The surface this binder covers is a helix with an exposed proline and tryptophan, an acidic loop leading into it, and a second loop alongside. It belongs to a Hyphomicrobiales response regulator with CheY-like receiver, AAA-type ATPase and DNA-binding domains.

Target sequence: MRILILEDDPWIATDLQAILESEGHEIVDSLSSLDEAFRHLDDGFDCALLDIDVIGGKSFGVAEALAARRIPFVFVSASQPSDLPQTLRQAAFVAKPFEERTLLESVDHLSLNRLPC

Starting minibinder, 69 residues: SKRPKIKAVFEMAEFLSKLNPKKAASKQAAAERFAKRVEESDDPQEIIRLLTPVIAFYSPKEAEKFVNV

Structure prediction before any mutation:
């Protein structure tokens, strides 16, 4: 899949990119701020990985904009799922620190949700 | 030998932890994955070359320690 990453720590962003590329995914954007994320929503990616706390604030607005575009996403964050706004409480969530397999399974689940019943 | 390159990965992670301790657990987990990639790689030097610019983002002087690991 083509993947957008929103993460403001370059070490963690490089870790995410290496994990996903090792499974054949393509990282089309690796962004660190809300302003960058809002400018790149239409870059033609299949899904997104969102840290919650990034440069500019919380990524909830980006998540809502992706949902409006029907682009699947997963939160990858040290926050708790209970910290999500009510509208995002059902969002896929990977807790930091994460195991590589957990991250990959969450991303694969996003891909499989495109299939009709 | 891959041992000096594995040591360098953890030294890079330690440096980053001192700069931003809020992400120490995530940084440590990433360091363990990078070290495993070095251990399993046919070209472990390429991994160090990919990580060195990440360190240089915060300090070019610190990055010099890893150029020829």
């Amino acid at each position: 899949m083509r993947i957008l990453i929103l993460e403001d720590d370059p070490w963690i962003a490089t870790d995410l990119q290496a994990i996903l590329e090792s499974e054949g995914h393509e990282i089309v954007d690796s962004l660190s701020s809300l302003d960058e994320a809002f400018r790149h929503l239409d870059d033609g990616f299949d899904c997104a990985l969102l840290d919650i706390d990034v440069i500019g604030g919380k990524s909830f607005g980006v998540a809502e904009a992706l949902a409006a575009r029907r682009i699947p996403f997963v939160f990858v964050s040290a926050s708790q799922p209970s910290d999500l706004p009510q509208t995002l409480r059902q969002a896929a969530f990977v807790a930091k620190p994460f195991e590589e397999r957990t991250l990959l399974e969450s991303v694969d689940h996003l891909s499989l949700n495109r299939l009709p019943c | 030998s891959k041992r000096p390159k594995i040591k360098a990965v953890f030294e890079m992670a330690e440096f980053l932890s001192k700069l931003n301790p809020k992400k120490a657990a995530s940084k440590q987990a990433a360091a363990e994955r990078f070290a495993k990639r070095v251990e399993e790689s046919d070209d472990p030097q390429e991994i160090i070359r990919l990580l060195t610019p990440v360190i240089a983002f915060y300090s070019p002087k610190e990055a010099e320690k890893f150029v020829n690991v």

The structures and binding changes are a model's predictions for each variant, not measurements. Every swap is made in the binder, and each candidate is compared with the parent sequence, meaning the best design so far.

If Met12 to Tyr and Arg33 to Lys go in, the parent sequence is predicted to remain by far the better binder. Met12, on the binder's first helix, rests against target Trp11. Arg33, on the second, forms a salt bridge with target Asp15, touches target Ile19 and Phe98, and hydrogen-bonds to the latter's backbone. Lysine may be unable to do all that, but the candidate has no reliable pose, and either swap could be responsible.

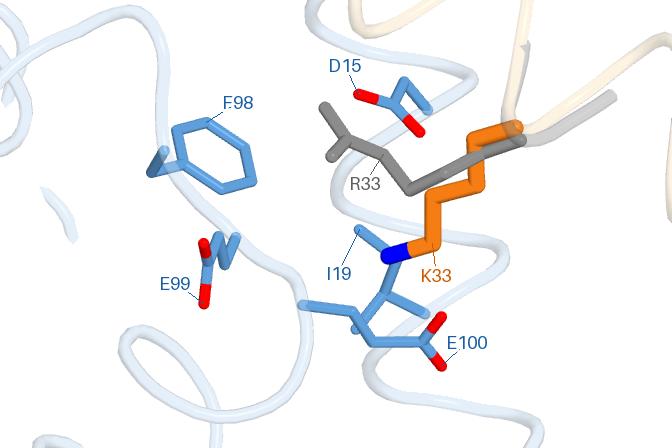
Arg33 to Lys, overlaid on the parent's pose near target Asp15, Ile19 and Phe98, with the old side chain gray, the new one orange and target residues blue. Throughout, dashed lines are the polar contacts of just the one model drawn; the description keeps to bonds found in a majority of the models.

The next candidate carries Leu16 to Phe and Lys23 to Ile, and is modelled as a much weaker binder. In the parent, Leu16 touches target Trp11, while Lys23 pairs with the target's acidic Glu7, Asp8 and Asp51. With no trustworthy complex to inspect, lost charge pairing and crowding at the tryptophan are both plausible.

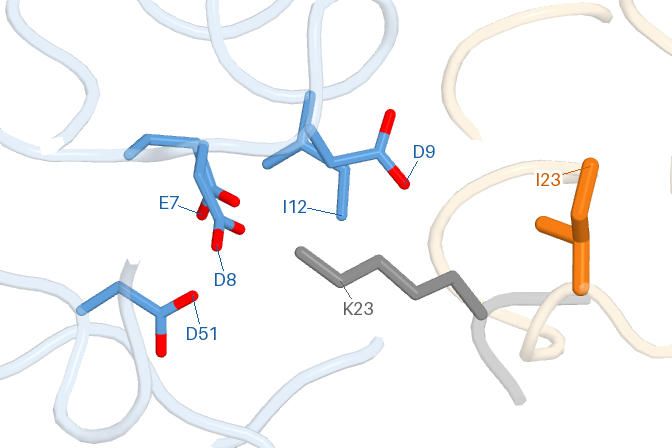
Lys23 to Ile beside target Glu7, Asp8 and Asp51.

Ala13 to Leu with Arg37 to Ile is probably indistinguishable from the parent in predicted binding. Position 13 stays against target Trp11, although binder Phe10 and Ser17 replace Met12 and Leu16 on that ring. Ile37 gives up the salt bridge to target Asp15, suggesting that this bridge is dispensable. Neither swap is kept.

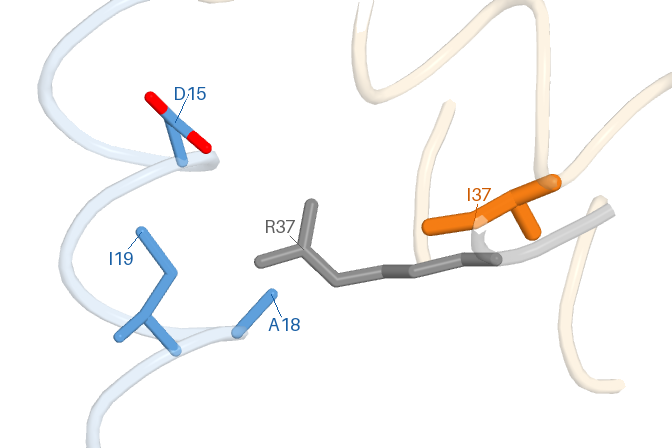
Arg37 to Ile near target Asp15, Ala18 and Ile19.

With Ala29 to Trp and Ala30 to Arg, computed binding falls far short of the parent's. Both sit on the second helix, where Ala29 grazes target Pro97 and Ala30 tucks against target Trp11 and Asp15. The model cannot place this candidate with confidence, perhaps because the added bulk holds the helix off the surface.

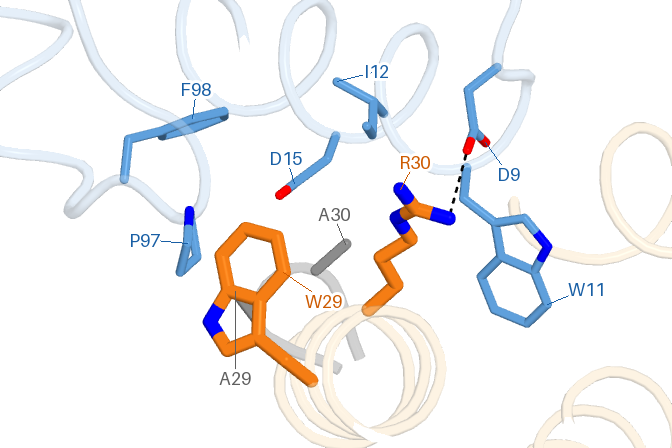
Ala29 to Trp and Ala30 to Arg, with target Trp11, Asp15 and Pro97.

The predicted verdict on Tyr58 to Ile is much worse binding. Tyr58, on the third helix, lies against target Pro10. Aromatic faces pair well with proline rings, and a branched aliphatic chain may be a poor substitute, though no dependable pose confirms that.

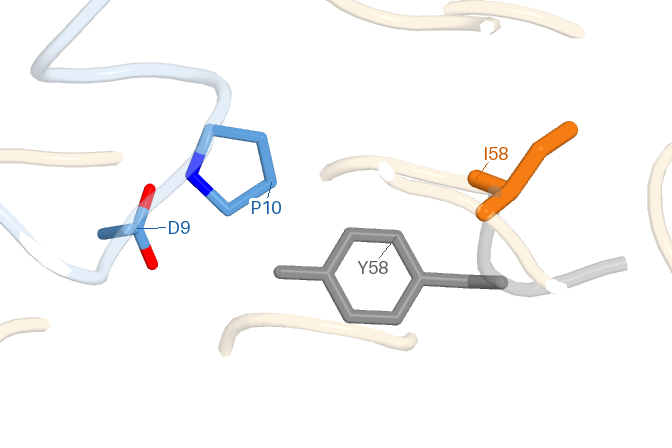
Tyr58 to Ile beside target Asp9 and Pro10.

Swap Ala30 to Val and Val67 to Lys, and the parent is expected to stay the better binder. Val30 retains alanine's contacts and adds target Ile12, while the first helix changes which residues meet target Trp11. Position 67, on the fourth helix, has no consistent target contact either way. Valine may nudge the interface out of register, but an effect of Lys67 on the fold cannot be excluded.

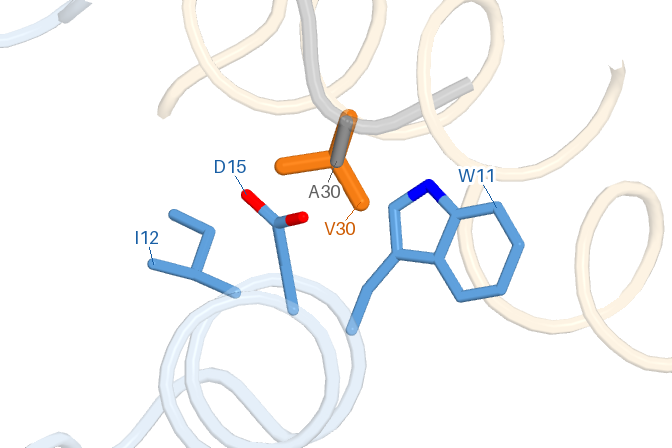
Ala30 to Val among target Trp11, Ile12 and Asp15.

Built from the same parent, the Tyr58 to Arg candidate is predicted to be far weaker. A positive charge might seem suited to nearby target Asp9, yet no convincing complex forms. As with isoleucine, the likely cost is losing the ring against target Pro10.

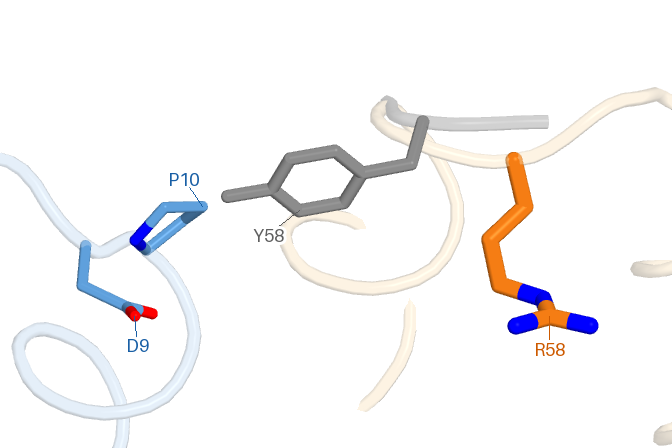
Tyr58 to Arg beside target Asp9 and Pro10.

Lys23 to Arg with Arg37 to Gln is probably much tighter, going by the prediction. Arg23 keeps the salt bridges to target Glu7, Asp8 and Asp51 and adds a hydrogen bond to the backbone of target Asp53, despite remaining near the target's positive Lys96. Gln37 drops the bridge to target Asp15 and only brushes target Ala18. Arginine's broad, hydrogen-bonding tip may suit the acidic pocket, although the two swaps' effects cannot be separated. This candidate becomes the parent sequence.

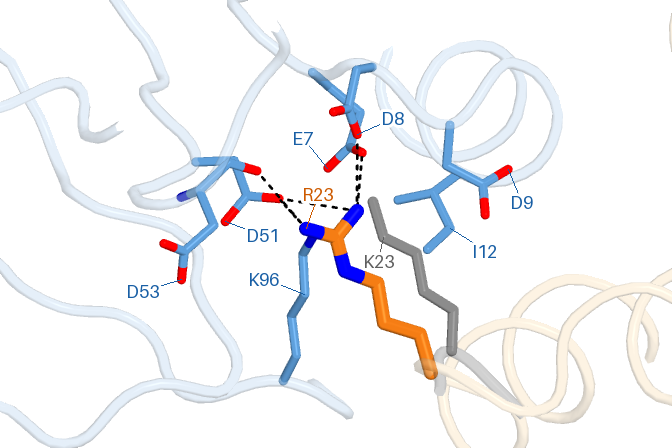
Lys23 to Arg, with target Glu7, Asp8, Asp51, Asp53 and Lys96.

The candidate with Phe34 to Ala and Phe57 to Gln badly underperforms the new parent in modelled binding. Phe34 spans target Trp11, Thr14 and Asp15, and Phe57 covers target Pro10. Removing both rings presumably strips away much of the hydrophobic contact, and the binder finds no clear position.

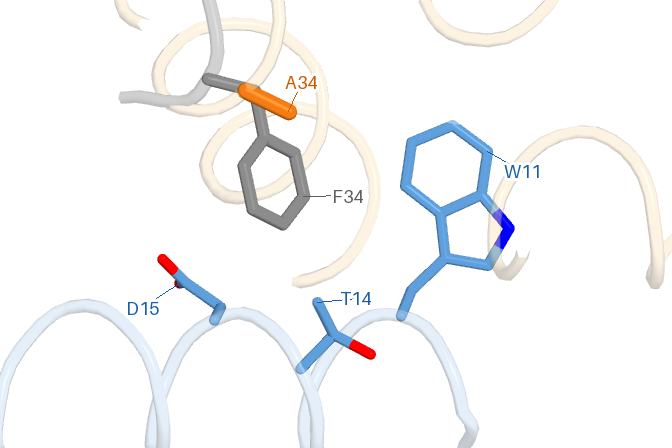
Phe34 to Ala facing target Trp11, Thr14 and Asp15.

For Ala30 to Asn alone, the computed verdict is a large loss of binding. No reliable pose emerges, but alanine's snug place against target Trp11 and Asp15 suggests little room for a larger, polar group. A size limit would also fit the arginine and valine candidates.

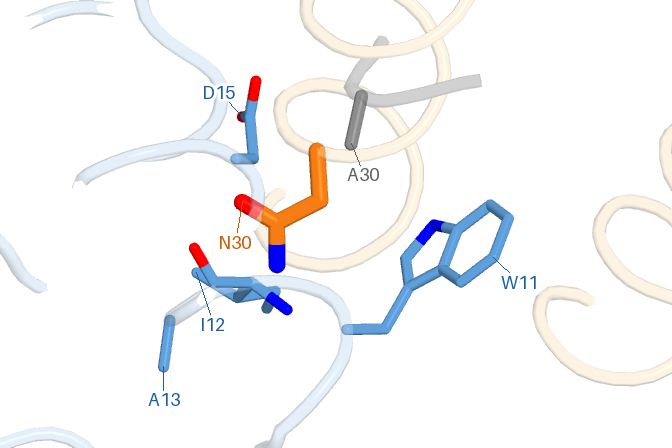
Ala30 to Asn, overlaid on the parent's pose near target Trp11, Ile12 and Asp15.

If Arg23 to Trp and Lys27 to Thr go in, predicted binding roughly matches the parent's. Trp23 abandons the acidic cluster and leans on target Ala78. Thr27 loses lysine's salt bridge to target Asp9, but still touches target Trp11 and hydrogen-bonds to it through its own backbone. The contacts don't explain why losing so much charge pairing costs so little. The parent stays.

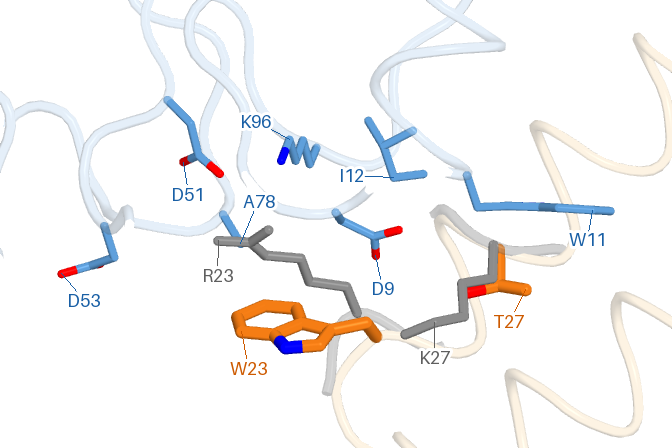
Arg23 to Trp and Lys27 to Thr, with target Asp9, Trp11, Asp51 and Ala78.

Combining Arg33 to Glu with Tyr58 to Ile gives a far weaker predicted binder, with no settled pose. Glutamate would put a negative charge beside target Asp15, where arginine makes a salt bridge. However, Ile58 was already very costly alone, so this says little about position 33.

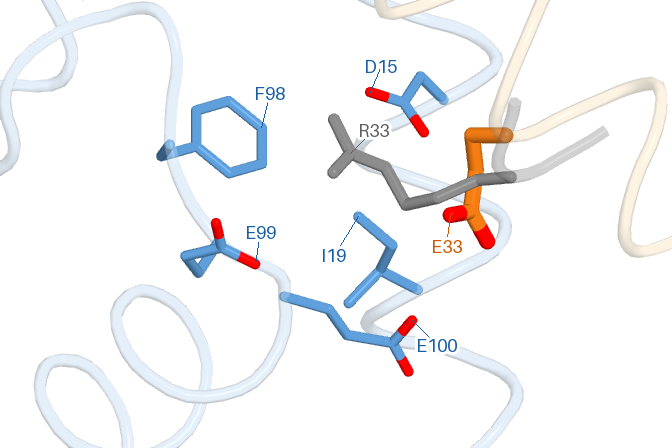
Arg33 to Glu, overlaid on the parent's pose near target Asp15, Phe98 and Glu100.

Phe34 to Met comes out of the prediction as probably much looser than the parent. Methionine is still hydrophobic, yet the model cannot confidently seat the binder. The patch around target Trp11 and Thr14 seems to need phenylalanine's flat, rigid shape.

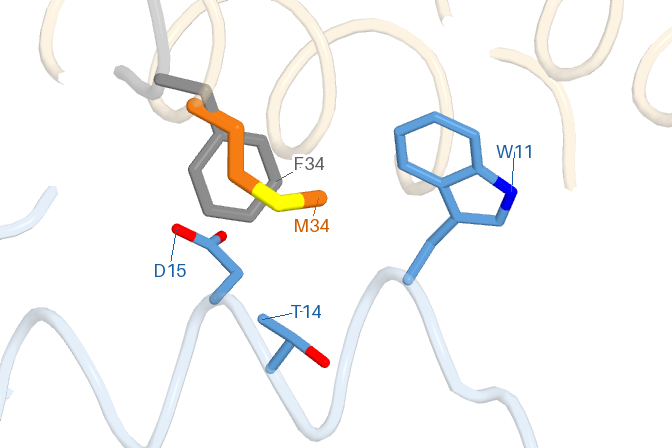
Phe34 to Met facing target Trp11, Thr14 and Asp15.

With Val9 to Lys and Val54 to Ser, expected binding trails the parent's by a wide margin. Binder Val9 only skims target Trp11, whereas Val54 sits against both target Pro10 and Trp11. Serine could leave a polar gap there, but the pose is uncertain and Lys9 may contribute.

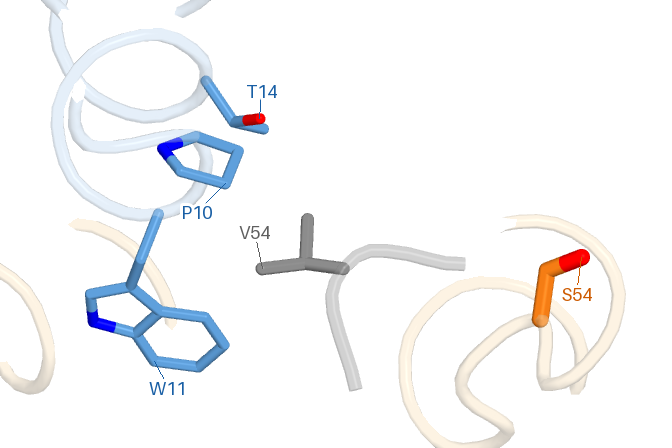
Val54 to Ser, overlaid on the parent's pose near target Pro10, Trp11 and Thr14.

The predicted verdict on Lys27 to Tyr is improved binding. Tyrosine trades the salt bridge to target Asp9 for a hydrogen bond, lies across target Asp9, Trp11 and Ile12, and preserves the bond from its own backbone to the tryptophan. Binder Ile55 now reaches target Trp11 as binder Ala13 leaves it, and Arg23 exchanges target Glu7 and Asp51 for Asp9. The ring probably helps by covering more surface while still offering a polar partner. This swap is carried forward.

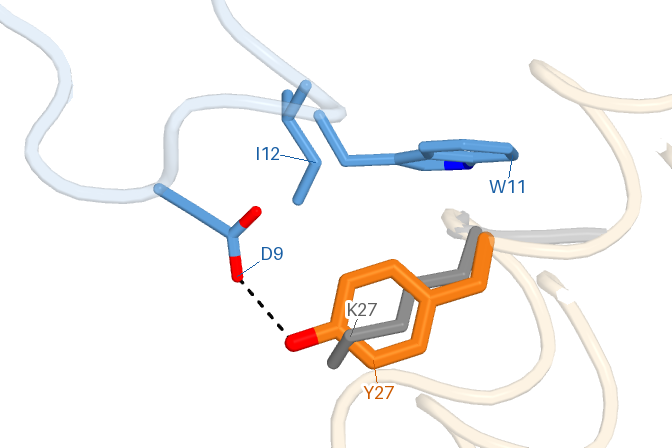
Lys27 to Tyr beside target Asp9, Trp11 and Ile12.

If Leu50 to Tyr is added, modelled binding stays about level with the parent's. Either side chain rests on target Thr14 from the third helix, so the larger ring appears to add nothing useful. Leucine is retained.

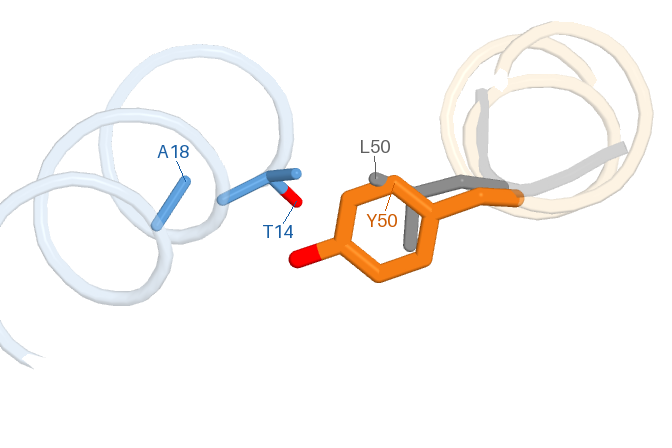
Leu50 to Tyr near target Thr14 and Ala18.

The best design overall carries Lys23 to Arg, Lys27 to Tyr and Arg37 to Gln. It has a confidently modelled interface and is predicted to bind far better than the start.

Final sequence: SKRPKIKAVFEMAEFLSKLNPKRAASYQAAAERFAKQVEESDDPQEIIRLLTPVIAFYSPKEAEKFVNV

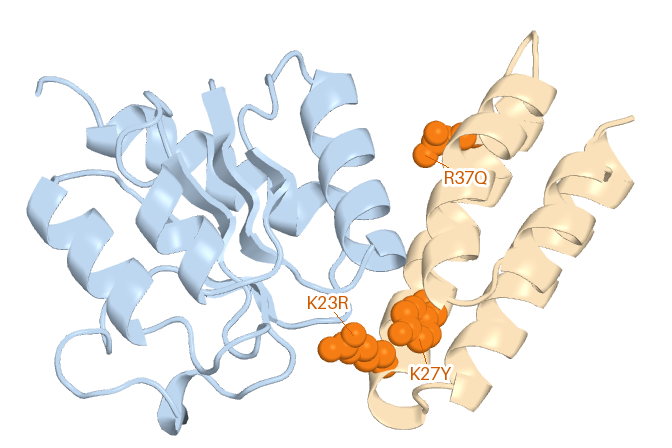
The final complex, with the target pale blue, the binder pale orange and side chains that differ from the start as orange spheres.

For this target, the predictions favor a close hydrophobic fit around its Pro10 and Trp11. On the binder, that means aromatic rings at 27, 34 and 58 and a small alanine at 30, supported by Met12, Leu16, Val54, Ile55 and Phe57. They also favor arginine at 33 facing target Asp15 and at 23 facing the acidic loop, although neither position was varied alone and a candidate with Trp23 held level. Binder positions 13, 37 and 50 look more tolerant. The changes to avoid are enlarging Ala30, replacing the ring at 34 or 58 even with another hydrophobic group and, less certainly, making 54 or 57 polar.